The target is a bacterial rhodanese domain-containing protein, or possibly one domain of it. The site is a helix rich in arginine and glutamine, together with neighbouring loops and the end of a second helix.

Target sequence: MPKTFGQMVSEAMAAVTAVKPAEAQRRLQQDRNILVIDVRDAADILLTGRIPGAVNISYGSLTYKADQGVPQEWRDPRLQDRSRPIITYCILGPLGTLGAKLLKDMGFTNVAFVEGGIQGWKDAGLPTEAQ

Starting antibody Fv: VH: EVQLVQSGAEVKKPGASVKVSCKASGYTSTADFIYWVRQAPGQGLEWIGEILPVNGETNFNEKFKSRATLTVDTSTSTAYLELSSLRSEDTAVYYCARLGDDDYWGQGTLVTVSS VL: DIQMTQSPSSLSASVGDRVTITCKASQNIFKSLAWFQQKPGKAPKGLIRSASTLESGVPSRFSGSGSGTDFTLTISSLQPEDFATYYCQQLFDSTLTFGQGTKVEIK

A model of the two together, with the target as the first chain:
Amino acid sequence: MPKTFGQMVSEAMAAVTAVKPAEAQRRLQQDRNILVIDVRDAADILLTGRIPGAVNISYGSLTYKADQGVPQEWRDPRLQDRSRPIITYCILGPLGTLGAKLLKDMGFTNVAFVEGGIQGWKDAGLPTEAQ
Amino acid sequence: EVQLVQSGAEVKKPGASVKVSCKASGYTSTADFIYWVRQAPGQGLEWIGEILPVNGETNFNEKFKSRATLTVDTSTSTAYLELSSLRSEDTAVYYCARLGDDDYWGQGTLVTVSS
Amino acid sequence: DIQMTQSPSSLSASVGDRVTITCKASQNIFKSLAWFQQKPGKAPKGLIRSASTLESGVPSRFSGSGSGTDFTLTISSLQPEDFATYYCQQLFDSTLTFGQGTKVEIK
Repeated sequence: MPKTFGQMVSEAMAAVTAVKPAEAQRRLQQDRNILVIDVRDAADILLTGRIPGAVNISYGSLTYKADQGVPQEWRDPRLQDRSRPIITYCILGPLGTLGAKLLKDMGFTNVAFVEGGIQGWKDAGLPTEAQ
Repeated sequence: EVQLVQSGAEVKKPGASVKVSCKASGYTSTADFIYWVRQAPGQGLEWIGEILPVNGETNFNEKFKSRATLTVDTSTSTAYLELSSLRSEDTAVYYCARLGDDDYWGQGTLVTVSS
Repeated sequence: DIQMTQSPSSLSASVGDRVTITCKASQNIFKSLAWFQQKPGKAPKGLIRSASTLESGVPSRFSGSGSGTDFTLTISSLQPEDFATYYCQQLFDSTLTFGQGTKVEIK
């Protein structure tokens, strides 16, 4: 049986840490080294804005950008320290969860995703940045 | 510039409650957590809890969860810690702090619990 | 709960000495650790976040290092104004535990 999107998300949710928006905000205020990754395609960010300080790295490019065995010009310098704390997110949670699982599989040791994505963030009353 | 000004010293009897205020002056964000920490005489720092003003979400040290209440009045930029069922070991200086781009601490409020 | 253990509990040092204070966590907290300074009669002051990042306005003689469970605060050349008690705090989980403190006395 082929694995479905829902099965992939369920497996990822069991393997990675979820953080609620308020907890994510607390961590960001206390640890300026956290990299927050919006894993959507860039066009989608125009519709919602982003979590303040977040960088956009599409899920489809996370693998080679975080890899240390590919040519240097493919790498993202922000993803070359596997001990760096990472928080991923998307619109509603599922793709952000898959992004966190992907980075964990690649050896990142402190990875979480924002429960409910940027929508959950907005529902908690937290500010966004335009892009 | 941001300043945090706390209410004055209090003397309470065991079993009473105390409510400490922490008023911010200057610009502050409702997305900046307000922290509460206490320090008994001659002792170390002890975290009590935190509140996120924008939505009122709180997180507590389990030791205080049943007796502590954190609130905020965003219209007056004032946070409150209420601690009930006071005991002599609750005698301490109580501090508030705001976490944001810069951290700001209140001057502390001495609460004395004596019979 | 994550327990934070500081050592030593107190120390005496002369101006110009290099001072080292340690903090041990009961579990891996990665680099989620802050250091605070408190002078007598004053509120605490943040010194270091993320184990090694100096807060704004903190003199460069202060430095932090470590990750995982073992962390160090170093004062490279102790000054008279560094007489204080120093605290570590874990920021990894919601229990936000402080260490018991290290009192630095200047002779």

All structures and binding effects described here come from computation, not measurement. Numbering runs sequentially along each chain. Antibody residues are labelled heavy-chain or light-chain, and unlabelled residues are the target's.

In the starting design, our first baseline, heavy-chain F33 lies across A22, Q25 and R26, while heavy-chain D32 and Y35 hydrogen-bond to Q29 and Q30 respectively. CDR-H2 covers A124 to L126, and the light chain reaches R26, Q29 to R32, T109 and N110.

## Trial 1

Heavy-chain L99F leaves predicted affinity about level. This CDR-H3 leucine only grazes Q29 and Q30, and phenylalanine grazes just Q29. A salt bridge appears between light-chain E55 and R32, but brings no net gain, so the baseline stays.

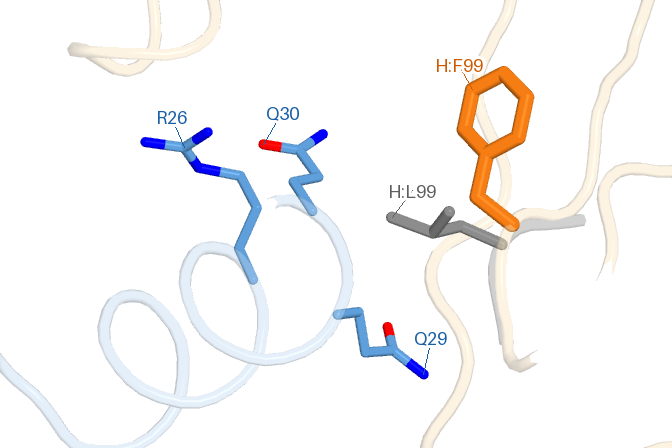
Heavy-chain L99F beside R26, Q29 and Q30, with the old side chain gray, the new one orange and target residues blue. Each close-up shows one of several predicted models, with close polar atoms joined by dashes; only those that persist from model to model count as bonds in the text.

## Trial 2

Light-chain F30Y makes no real difference in silico. The CDR-L1 phenylalanine rests against T109 and N110, whereas tyrosine meets N33, D81, S83, R84 and P85. That suggests a different docking arrangement with no advantage, and the substitution is dropped.

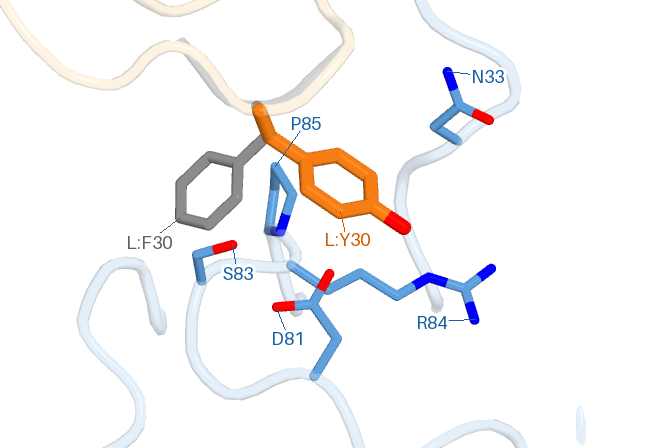
Light-chain F30Y with N33, D81 and S83 to P85, the old binder overlaid on the new pose.

## Trial 3

With heavy-chain A31G, predicted affinity falls sharply. The CDR-H1 alanine touches P127 and hydrogen-bonds to Q25 through its backbone, but the glycine variant cannot be placed reliably. Glycine could make the same bond, so lost packing or a floppier loop is the likelier cause.

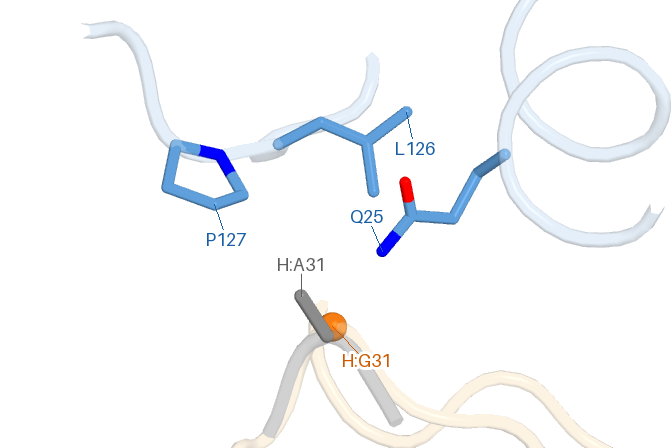
Heavy-chain A31G near Q25, L126 and P127.

## Trial 4

Light-chain F30Y + S32K is predicted to impair binding severely, and no dependable complex emerges. The original serine has no stable target contact. Since the tyrosine alone is neutral, suspicion falls on the lysine, whose length and charge may suit this arginine-rich site poorly.

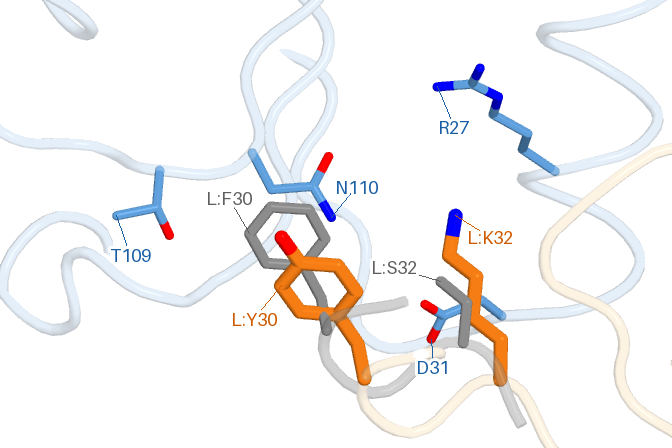
Light-chain F30Y + S32K with R27, D31, T109 and N110.

## Trial 5

Heavy-chain V54Y + light-chain R49P underperforms badly in silico, leaving the docking uncertain. In the baseline, the valine sits against G125, and the framework arginine bonds to the Q29 backbone despite the like charge of nearby R32. Tyrosine might crowd the loop, and proline cannot donate that bond, so either could be responsible.

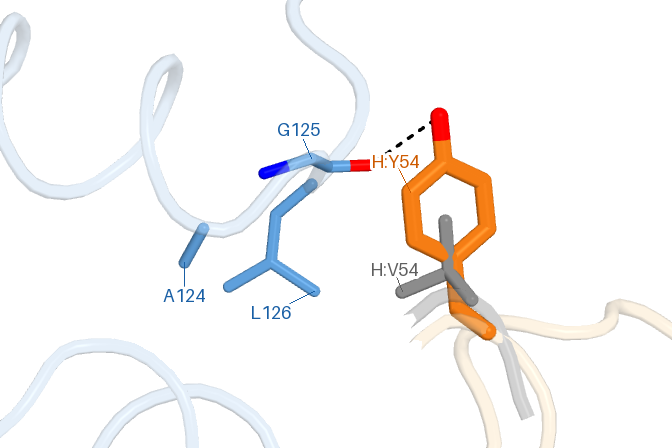
Heavy-chain V54Y beside A124, G125 and L126.

## Trial 6

Predicted affinity falls steeply for heavy-chain F33E + N55Y + light-chain L96T, which has no trustworthy pose. The substitutions remove the ring covering the helix, the amide bonding to the A124 backbone and the leucine against R26. Their separate costs are unknown.

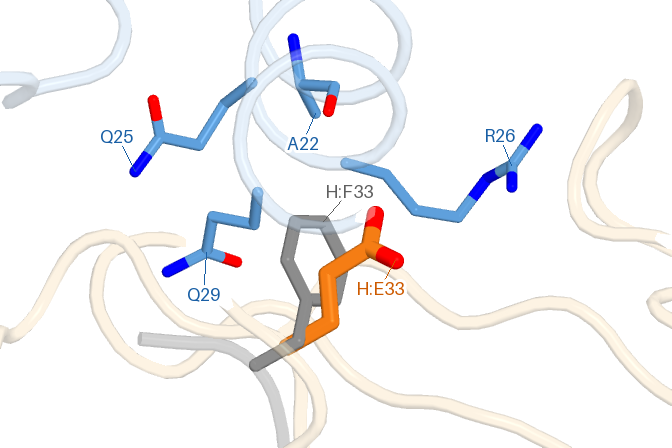
Heavy-chain F33E with A22, Q25, R26 and Q29, the variant overlaid on the earlier pose.

## Trial 7

Light-chain L91T is predicted to improve binding and becomes the baseline. Threonine keeps this CDR-L3 position against Q30 and adds a backbone hydrogen bond to R26, as does its neighbour, light-chain F92. Heavy-chain D101 gains a salt bridge to R32.

Heavy-chain D32 and light-chain R49 lose their bonds to Q29, but the latter also escapes the repulsion from R32. The smaller side chain plausibly lets the interface settle differently.

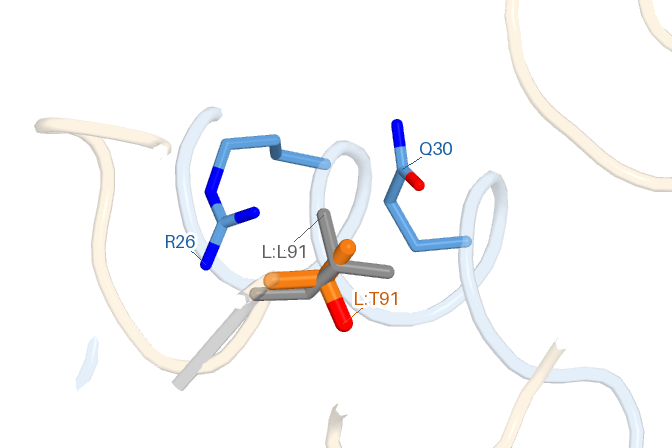
Light-chain L91T beside R26 and Q30.

## Trial 8

Heavy-chain F33L + light-chain S50K sends predicted affinity far down, with no credible placement on the target. Leucine lacks the flat ring that spans A22, Q25 and R26. Lysine replaces a short hydrogen-bond partner for D31 and may bring positive charge too near R32. Either could explain the loss.

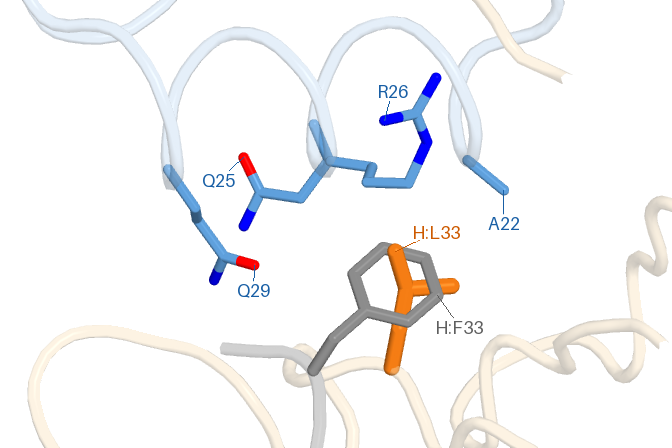
Heavy-chain F33L against A22, Q25, R26 and Q29.

## Trial 9

Heavy-chain A31S + D32K + light-chain F30H outperforms the baseline in silico, and all three carry forward. Serine preserves the Q25 bond and P127 contact, lysine lies against Q29 as aspartate did, and histidine keeps N110 while releasing T109. Heavy-chain D101 gains a backbone-to-backbone hydrogen bond with Q29, which may contribute, though no single substitution can take the credit.

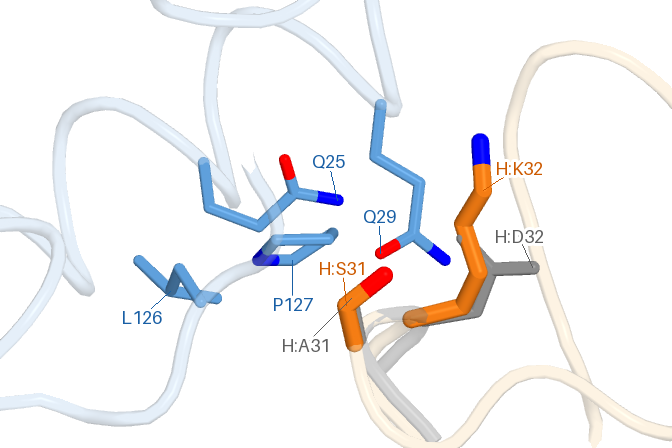
Heavy-chain A31S + D32K with Q25, Q29, L126 and P127.

## Trial 10

Predicted affinity falls with heavy-chain L99A. Both residues bond to Q29 through the backbone, so the contacts do not explain the drop. Given that phenylalanine was tolerated earlier, bulk here may support CDR-H3.

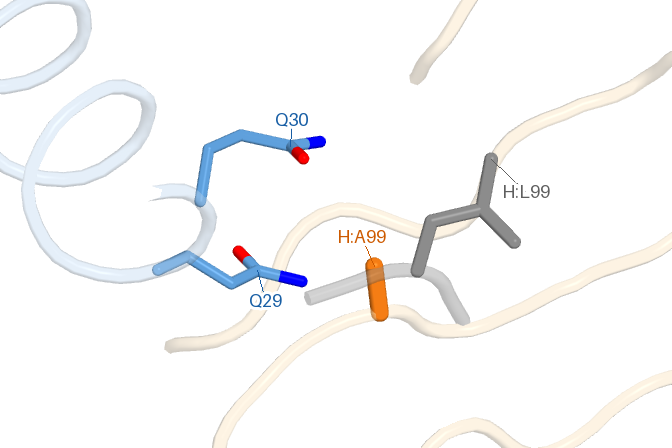
Heavy-chain L99A near Q29 and Q30.

## Trial 11

Heavy-chain K32Q + light-chain R49K is predicted to impair binding greatly. Glutamine stays against Q29, but the light-chain arginine, which by now packs with and hydrogen-bonds to Q30, gives way to a lysine that only brushes it. A new backbone bond from light-chain D93 to R26 does not compensate. Positive charge alone may be no substitute for arginine's broad guanidinium group, though the glutamine could share the blame.

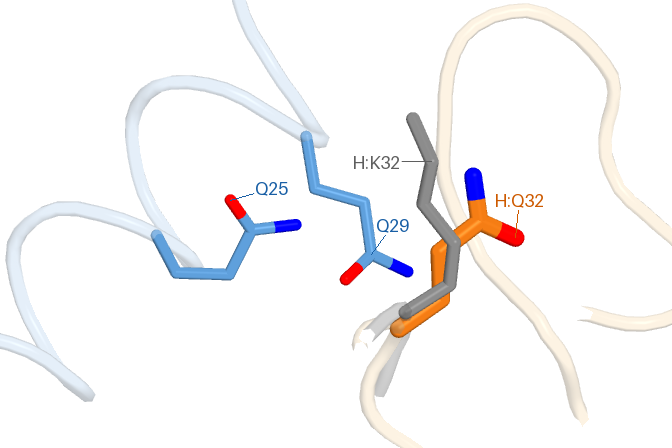
Heavy-chain K32Q beside Q25 and Q29.

## Trial 12

Light-chain H30E underperforms in silico. Glutamate keeps the N110 contact and even adds a hydrogen bond to it. The cost of partly burying a charge may outweigh that bond, or the position may prefer a ring.

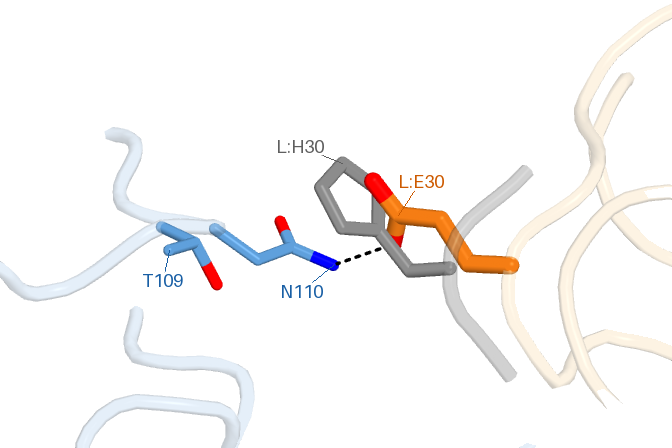
Light-chain H30E beside T109 and N110.

## Trial 13

For heavy-chain N55D + L99T, predicted affinity falls a long way. Aspartate lacks asparagine's amide donor and loses the bond to the A124 backbone. Threonine adds hydrogen bonds to Q30 and some contacts form elsewhere, but the salt bridge from heavy-chain D101 to R32 disappears. The lost bonds or the reduced CDR-H3 bulk could account for the result.

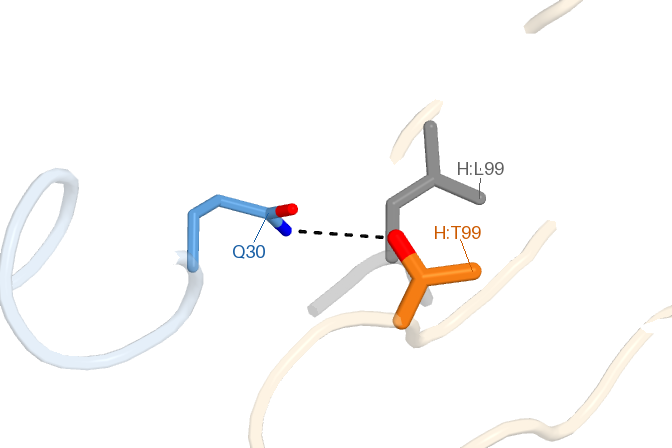
Heavy-chain L99T next to Q30.

## Trial 14

Heavy-chain Y35T + E57L underperforms by a wide margin in silico. Threonine is too short to replace tyrosine's hydrogen bond to Q30, while leucine makes firmer contact with A22 than glutamate did. Losing the tyrosine is the likelier cause, although it is not tested alone.

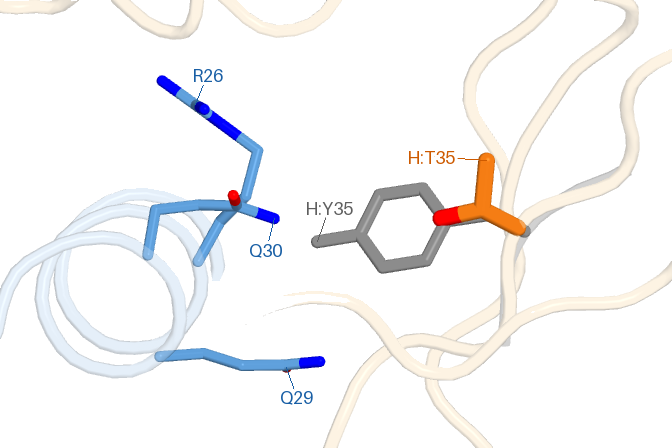
Heavy-chain Y35T with R26, Q29 and Q30.

## Trial 15

Heavy-chain K32Q + R98Q is predicted to impair binding. The CDR-H1 glutamine adds a hydrogen bond to Q29, which the CDR-H3 position only skims before and after. Meanwhile, heavy-chain D101 loses its backbone bond to Q29, perhaps because the arginine helps shape that loop.

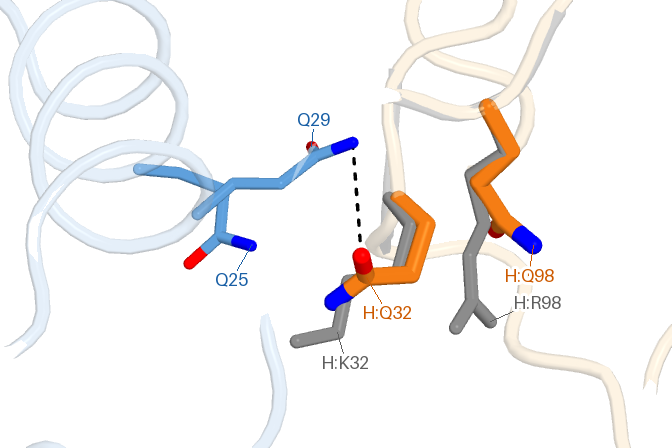
Heavy-chain K32Q + R98Q near Q25 and Q29.

## Trial 16

Predicted affinity falls heavily with heavy-chain L52F + V54K + light-chain T91V, and the pose shifts. Phenylalanine keeps A22, lysine extends from G125 to A124, and valine keeps Q30 but loses the backbone bond to R26.

Heavy-chain S31 and K32 let go of Q25, P127 and Q29, despite gains elsewhere that include a salt bridge from heavy-chain E50 to R26. Extra bulk in CDR-H2 may displace CDR-H1, though the missing threonine could also matter.

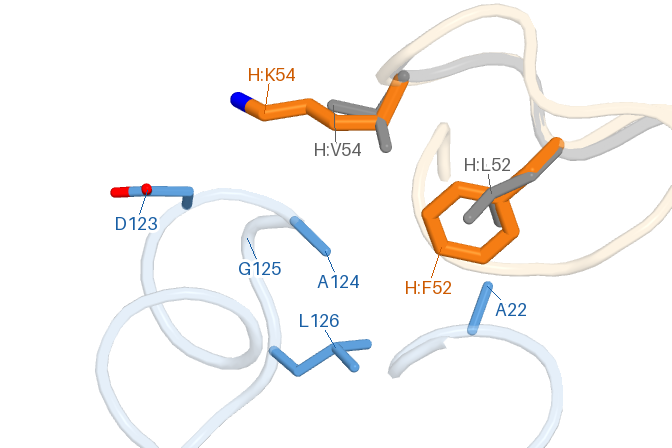
Heavy-chain L52F + V54K with A22 and D123 to L126, the old binder overlaid on the new pose.

## Trial 17

Predicted affinity rises with heavy-chain K32Y + light-chain D93E, and both are kept. Tyrosine takes over the Q29 contact, plausibly offering it a broader surface, while glutamate only brushes R26. Heavy-chain L99 gains a backbone bond to Q30, and light-chain S94 now meets R26. The two substitutions' contributions cannot be separated.

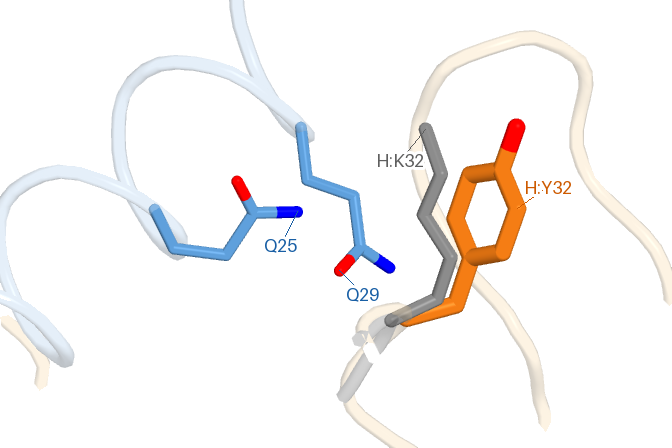
Heavy-chain K32Y beside Q25 and Q29.

## The final design

The best design combines heavy-chain A31S + D32Y with light-chain F30H + L91T + D93E. It far outperforms the start in silico, and its interface is modelled with confidence.

Final sequence: VH: EVQLVQSGAEVKKPGASVKVSCKASGYTSTSYFIYWVRQAPGQGLEWIGEILPVNGETNFNEKFKSRATLTVDTSTSTAYLELSSLRSEDTAVYYCARLGDDDYWGQGTLVTVSS VL: DIQMTQSPSSLSASVGDRVTITCKASQNIHKSLAWFQQKPGKAPKGLIRSASTLESGVPSRFSGSGSGTDFTLTISSLQPEDFATYYCQQTFESTLTFGQGTKVEIK

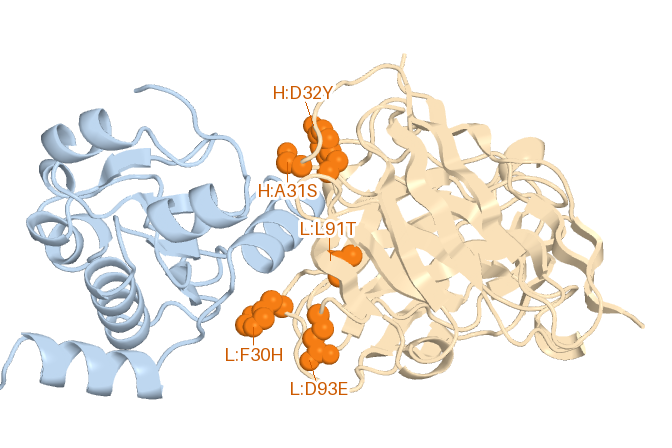
The final complex, with the target pale blue, the binder pale orange and side chains that differ from the start as orange spheres.

## What this target wants

The predictions favor a binder that covers the helix from A22 to Q30 and hydrogen-bonds to Q25, R26, Q29 and Q30, often through its own backbone.

On the heavy chain, they favor alanine or serine at 31, aromatics at 32 and 33, and Y35 reaching Q30. Compact L52 and V54, an amide at 55 and a bulky hydrophobic residue at 99 complete that side. On the light chain, they favor a ring at 30, R49 against Q30, small residues at 32 and 50, and threonine at 91. Only the threonine's benefit is isolated, and many other preferences rest on combined substitutions.

The predictions argue against glycine at heavy-chain 31, alanine at heavy-chain 99 and glutamate at light-chain 30, and more tentatively against lysine at light-chain 32, 49 or 50 and added bulk in CDR-H2. An extra hydrogen bond is not enough on its own, since several variants gain one and still lose predicted affinity.